# A Minibinder for an HTH LytTR-Type Domain-Containing Protein

The binder covers a surface near the N-terminus of its target, an HTH LytTR-type domain-containing protein from Lactobacillales. This surface comprises two strands, the loop joining them and an adjacent helix. The 70-residue minibinder lays its single strand between the two target strands and rests its third helix alongside.

Target sequence: MKLLLKEDANIEETMIEVTYKTYDRKLQQLINLVEEKNIDLPGKYQGETHFINMKDVCYIESVDNLTFLYTDQLVFESKEKLYFFEERLLNTSFLRISKNTLLNMDYLKSVSVLPNYKLEAKLLNLEKLVINRHYTKNIKAYLNI

Starting binder sequence: SNLRLSPAGRRLVAAGRREAEENPGTPASKVARRILRTASPDMRQVLLVVFAALIESKRGRRYRIRIDLN

Modelled complex:
């Protein structure tokens, strides 16, 4: 990894050039910082519609044909399907970890191996989620492991 | 850490760290704290340089930054 920095008063805007081989966590962290994607997600709480910034959502889970957006403080409900959120969150820190769950990888603290080719995702709030076998390859590629 | 920083780079890292400490509750402080919490040691320095450079760019300074993630 290399970084070259030069102040240049003659350019109109600060320029950031990134060379990479794979679209991984390091690249996503730079993109989040530079592009500052502001995606608001619809969710209901106590009968009211809220618009929740994607950066505040830890994970999104589908249960019994309802979708739930988990934040540090509240859980919001939506009638939108999980893939509605997956499409809106394309090329963000959100990755699918099972048929029913999208994880915001910015809330991932650690991963560990489970039986049957699964992974355990430990979140910053100490919650634990299971990464199912079919999704582990994409998660490992994102983490560069 | 294998990342070598120029004096300007080290100054920008320090400036980025100060945003986490000196302006709690601001959007900039939230970004800086997330960098410190979630990034690897080398990547943390890269992100703090970029973050601080972007803040200084709003104040009229201009930088060319080249990053090789390989």
């Amino acid at each position: 990894m290399k970084l070259l920095l030069k102040e240049d008063a003659n350019i109109e805007e600060t320029m950031i050039e990134v060379t990479y081989k794979t679209y991984d966590r390091k690249l996503q962290q730079l993109i989040n910082l530079v592009e500052e994607k502001n995606i608001d997600l619809p969710g209901k709480y106590q009968g009211e519609t809220h618009f929740i910034n994607m950066k505040d959502v830890c994970y999104i889970e589908s249960v019994d044909n309802l979708t739930f957006l988990y934040t540090d403080q509240l859980v919001f409900e939506s009638k939108e399907k999980l893939y509605f959120f997956e499409e809106r969150l394309l090329n963000t820190s959100f990755l699918r970890i099972s048929k029913n769950t999208l994880l915001n990888m910015d809330y991932l603290k650690s991963v560990s191996v489970l039986p049957n080719y699964k992974l355990e995702a430990k979140l910053l709030n100490l919650e634990k989620l299971v990464i199912n076998r079919h999704y582990t390859k994409n998660i490992k590629a994102y983490l560069n492991i | 850490s294998n990342l070598r920083l120029s004096p300007a780079g080290r100054r920008l890292v320090a400036a980025g760290r100060r945003e986490a400490e000196e302006n709690p509750g601001t959007p900039a402080s939230k970004v800086a704290r997330r960098i410190l919490r979630t990034a690897s040691p080398d990547m943390r320095q890269v992100l703090l340089v970029v973050f601080a450079a972007l803040i200084e760019s709003k104040r009229g300074r201009r930088y060319r930054i080249r990053i090789d993630l390989n």

All structures and binding effects described here are computed, not measured. Each mutant is built on and compared with the template, the best design so far. Residues belong to the binder unless identified as the target's.

## The strand and its supporting helices

The first mutant combines I67H and N70D. Ile67, in the strand, packs against target Leu3, Val18 and Leu30, while the terminal Asn70 hydrogen-bonds to target Met1 and Lys21. The variant shows far poorer predicted binding, and no reliable complex emerges. Polar histidine probably suits the hydrophobic site badly, although N70D may contribute.

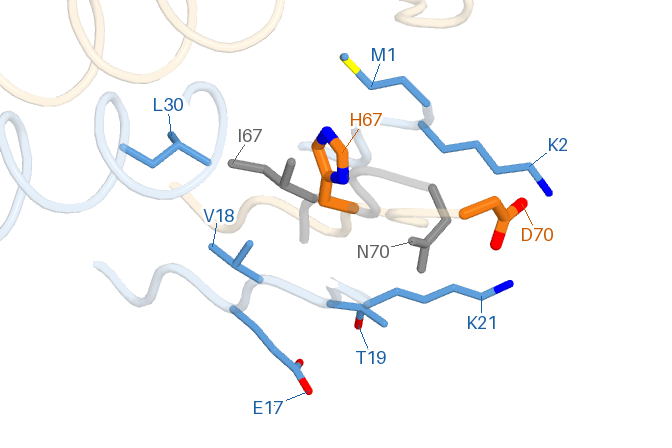
I67H and N70D are overlaid on the template's pose near target Met1, Val18, Lys21 and Leu30, with old side chains gray, new ones orange and target residues blue. In every panel, a dashed line is a polar contact in that particular model; the discussion ignores those that don't recur across predictions.

A14E and R59Q alter positions in the first and third helices that make no lasting target contact. According to the prediction, this variant binds about as well as the template. Neither new residue engages the target, which likely explains the result, and the template stays.

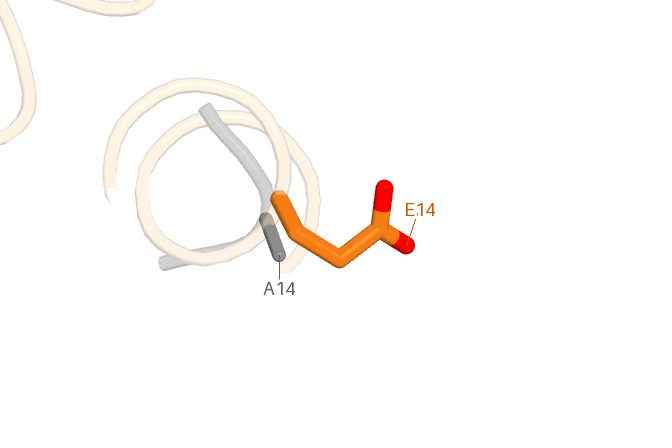
A14E is shown with no target residue close enough to draw.

Next come V49W and D68Y. Val49, in the third helix, touches target Leu3 and Leu5, and Asp68 pairs its backbone with target Lys2. The variant is expected to lose much of its affinity. It has no dependable bound model, but tryptophan may be too bulky for the space valine occupies.

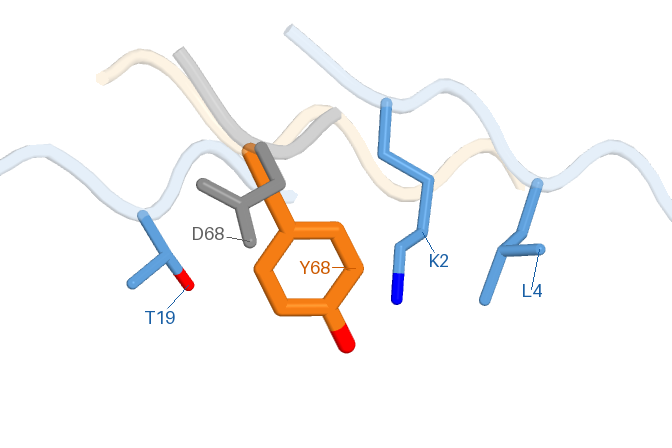
D68Y is shown with target Lys2, Leu4 and Thr19.

Another mutant carries T38S, R64W and I67Q. Thr38, in the second helix, grazes target Arg25, Gln29 and Asp106; Arg64 forms a salt bridge with target Asp8; Ile67 fills its hydrophobic site. Incorporating these replacements is predicted to reduce affinity sharply. The binder cannot be placed reliably, and both burying a polar amide and losing the salt bridge are plausible causes.

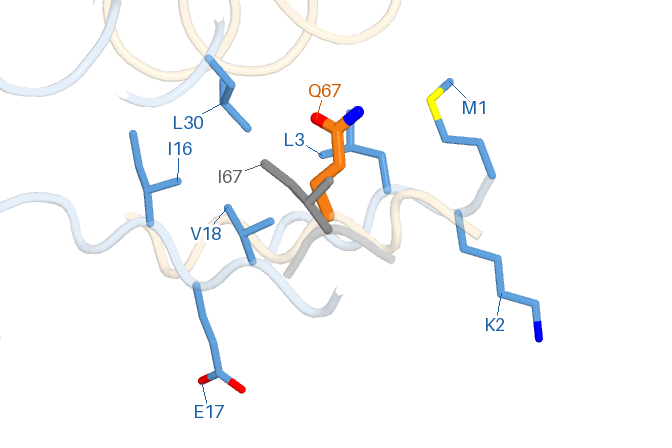
I67Q is shown among target Leu3, Ile16, Val18 and Leu30.

T38V and K58R change the same threonine and a third-helix lysine that has no steady partner. The variant shows better predicted binding and becomes the template. Val38 only brushes target Gln29, whereas Arg58 forms a salt bridge with target Glu36. That charge pair may supply the gain, though neither replacement is tested alone.

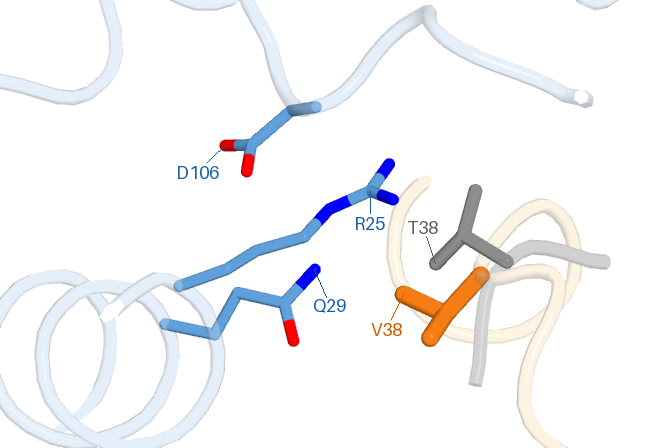
T38V is shown near target Arg25, Gln29 and Asp106.

## The strand and its flanking loops

A8P, R62H and Y63W are made together. Ala8 grazes target Leu5, Arg62 lies against the target loop from Ile11 to Glu13, and Tyr63 begins the strand against target Leu5 and Glu7. According to the prediction, the variant binds much like the template, which is retained. His62 keeps the loop contacts and Trp63 adds target Lys6, so both appear to be workable substitutes.

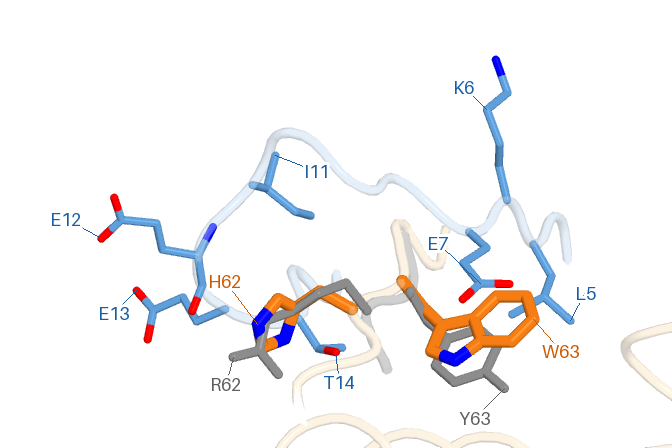
R62H and Y63W are shown with target Leu5 to Glu7 and Ile11 to Thr14.

L3Q and L69Y lie at opposite ends of the binder. Leu3 touches target Lys2, and Leu69 nestles among target Val18, Tyr20, Lys26, Leu27 and Leu30. The variant is expected to keep roughly the template's affinity and is not adopted. Gln3 loses contact, while Tyr69 gives up some packing but reaches target Met1 and hydrogen-bonds to target Asp24, perhaps an even exchange.

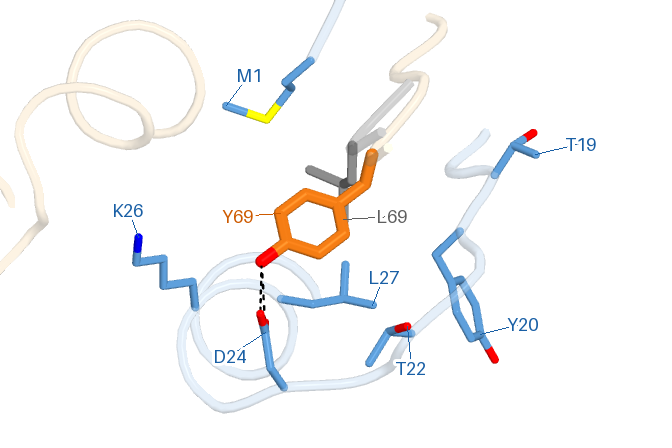
L69Y is shown near target Met1, Tyr20, Asp24 and Leu27, with the template overlaid on the new pose.

The next mutant pairs A8L with R64A. Ala8 makes only glancing contact, whereas Arg64 packs against target Asp8 and Ile11 besides forming its salt bridge. Incorporating the pair is predicted to reduce affinity. Leu8 gains contact with target Leu5 and Lys6, but Ala64 retains only a backbone hydrogen bond. Losing the arginine's interactions probably outweighs the added packing.

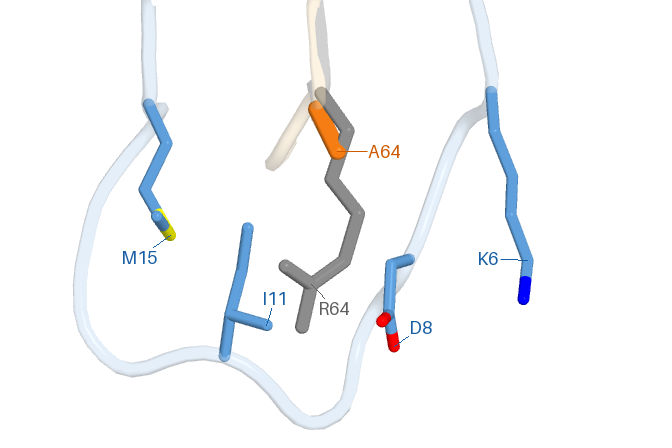
R64A is shown with target Lys6, Asp8, Ile11 and Met15.

R34K and I67R involve the second helix and the strand. In this template Arg34 touches target Lys55 and forms a salt bridge with target Asp56, while Ile67 occupies its nonpolar site. The variant shows much poorer computed binding, with no trustworthy bound arrangement. Burying a charge at position 67 is a likely cause, though R34K cannot be excluded.

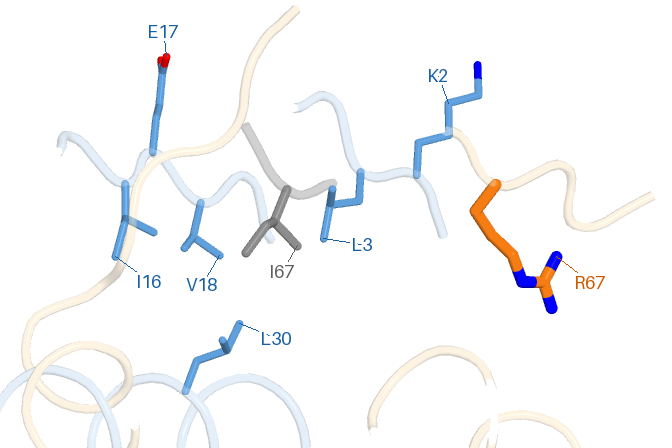
I67R is overlaid on the template's pose among target Leu3, Ile16, Val18 and Leu30.

L47S, R62A and Y63L each shrink a side chain. Leu47, in the third helix, meets target Gln29, Leu30 and Leu33; Arg62 lines the target loop; Tyr63 covers target Leu5 and Glu7. According to the prediction, the variant binds far worse than the template. Ser47 scarcely reaches the target helix and Ala62 loses the hydrogen bonds to the loop, although Leu63 keeps tyrosine's partners. The penalty may reflect several losses adding up.

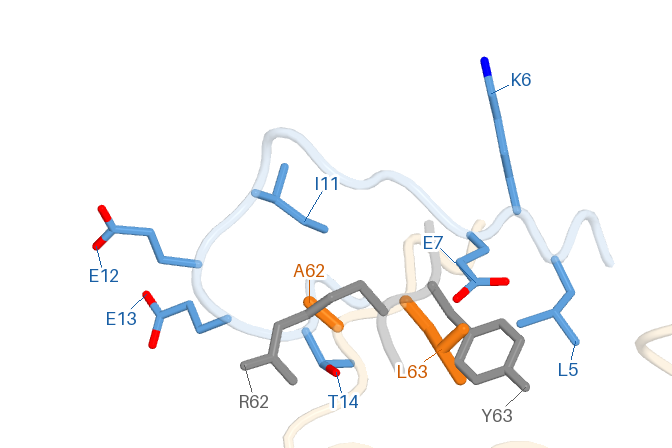
R62A and Y63L are shown near target Leu5, Glu7, Ile11 and Glu13.

I65Y and L69F enlarge two aliphatic residues. Ile65 packs against target Leu3, Leu5 and Ile16, and Leu69 sits between the target's second strand and helix. The variant is expected to lose a great deal of affinity, and its placement is uncertain. Since position 69 has already accommodated a ring, crowding by Tyr65 is the more plausible explanation.

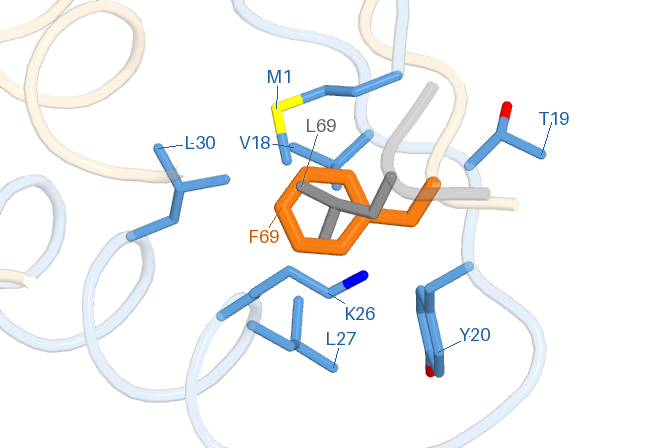
L69F is overlaid on the template's pose near target Val18, Tyr20, Leu27 and Leu30.

L69F returns with F51I and R64K. Phe51 touches target Leu33, and Arg64 pairs with target Asp8. Incorporating all three is predicted to reduce affinity. Each new residue largely preserves the old contacts, so these do not explain the decline. Elsewhere Arg34 loses its salt bridge, but that also happens with L3Q and L69Y at no evident cost.

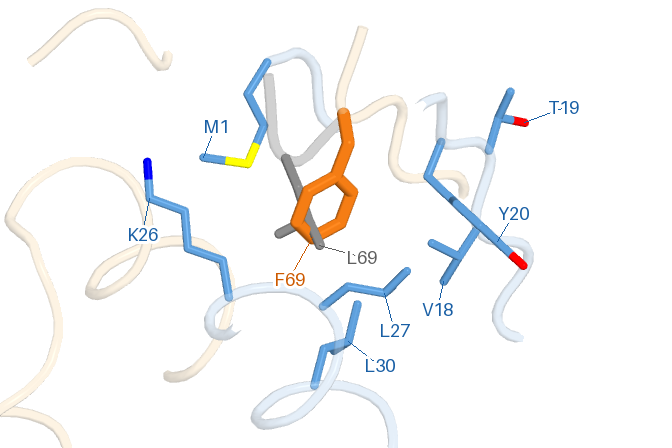
L69F is shown among target Met1, Val18, Tyr20, Lys26, Leu27 and Leu30.

R34K is now combined with Y63E, changing the partner of target Asp56 and the ring over target Leu5 and Glu7. The variant shows far poorer predicted binding and yields no credible complex. Glu63 would remove hydrophobic packing and could repel target Glu7. However, both mutants containing R34K fare very badly, so it may share responsibility.

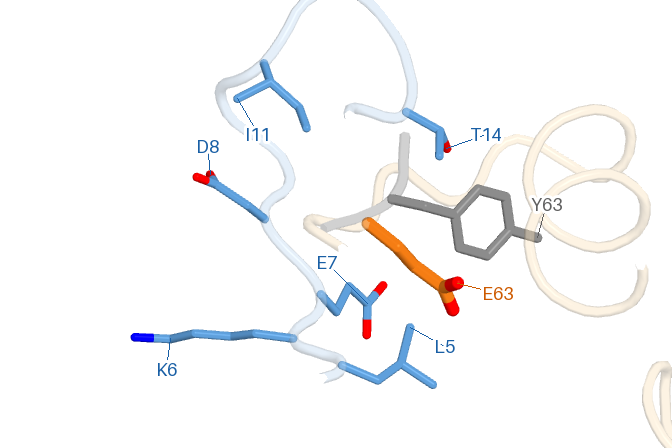
Y63E is shown near target Leu5, Lys6, Glu7 and Asp8.

## The termini and the helical face

L3W and N70E change the contacts with target Lys2 and with target Met1 and Lys21, respectively. According to the prediction, the variant binds about as well as the template, which stays. Trp3 packs against target Met1 and Leu3, while Glu70 touches target Lys21 without the former hydrogen bonds. These terminal positions appear tolerant.

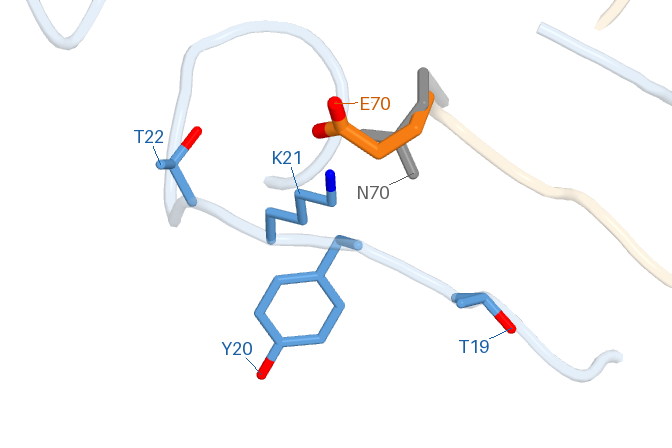
N70E is shown beside target Thr19 to Thr22.

L47V shortens the leucine facing the target helix, and R61K exchanges the loop residue paired with target Glu7. The variant is expected to keep approximately the template's affinity and is not carried forward. Val47 only skims target Leu30 and Leu33, while Lys61 preserves the salt bridge. Looser packing at position 47 seems acceptable here.

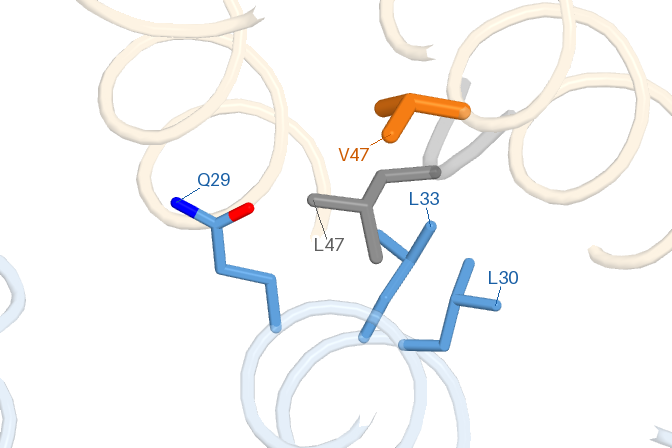
L47V is shown facing target Gln29, Leu30 and Leu33.

L54R is introduced with R62H. Leu54, in the third helix, touches target Ile16, and Arg62 lines the target loop. Incorporating both is predicted to boost affinity, and this mutant becomes the template. Arg54 packs against target Val34, hydrogen-bonds to its backbone and forms a salt bridge with target Glu36. Because His62 merely preserves existing contacts, Arg54 is the likelier contributor, though its effect is not isolated.

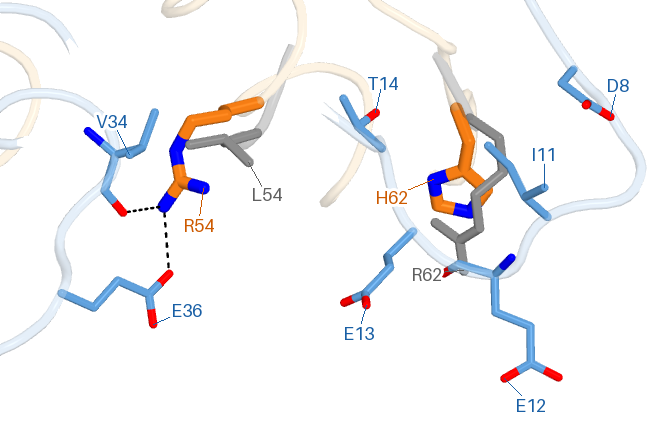
R62H and L54R are shown with target Asp8, Ile11 to Thr14, Val34 and Glu36.

I35L, R58K and Y63W follow. In the new template, Ile35 of the second helix touches target Gln29, Arg58 no longer has a steady partner, and Tyr63 covers target Leu5 to Glu7. The variant shows better predicted binding and is adopted. Leu35 additionally reaches target Leu33 and Asp106, Lys58 has no lasting contact, and Trp63 keeps the same neighbors. Broader packing by Leu35 may help, but the three effects cannot be separated.

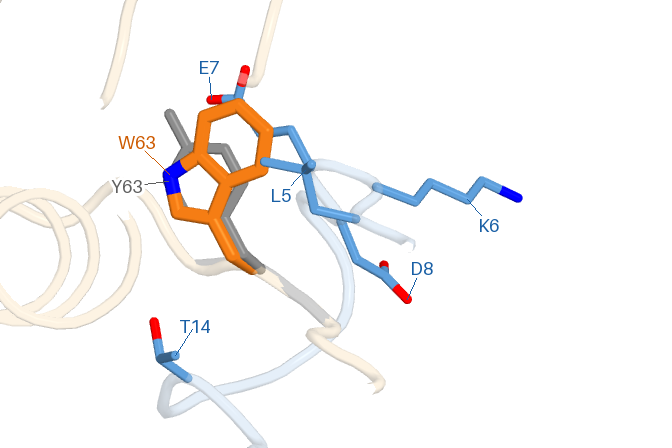
Y63W is shown with target Leu5 to Asp8 and Thr14.

## The whole interface

This last mutant is the best design overall and is predicted to bind far better than the starting binder. It carries I35L, T38V, L54R, R62H and Y63W, with position 58 restored to lysine.

Final binder sequence: SNLRLSPAGRRLVAAGRREAEENPGTPASKVARRLLRVASPDMRQVLLVVFAARIESKRGRHWRIRIDLN

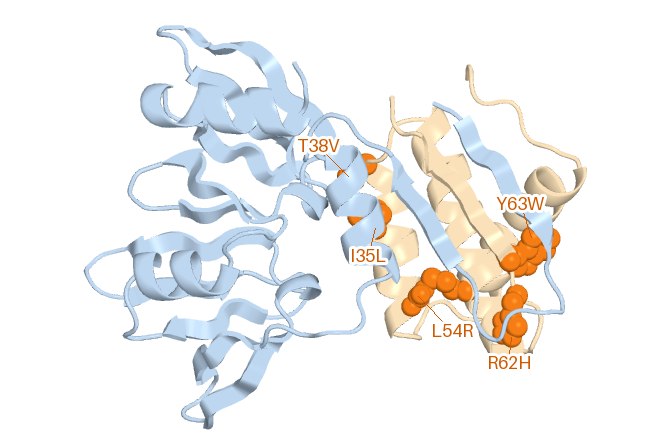
The final complex is shown with the target pale blue, the binder pale orange and side chains that differ from the start as orange spheres.

The predictions favor a strand spanning positions 63 to 68 that pairs with both target strands. Its preferred side chains are an aromatic ring at 63, a positive charge at 64 for target Asp8, and isoleucines at 65 and 67. On either side, histidine or arginine serves at 62, and leucine or tyrosine at 69. On the helices, the favored design has nonpolar residues at 35, 38, 43, 47, 50 and 51 along the target helix, with arginines at 34 and 54 reaching target Asp56 and Glu36.

The features to avoid, each inferred from combined replacements, are polar or charged residues at 67, large rings at 49 and 65, an acid at 63, loss of the charge at 64, and simultaneous trimming of positions 47, 62 and 63.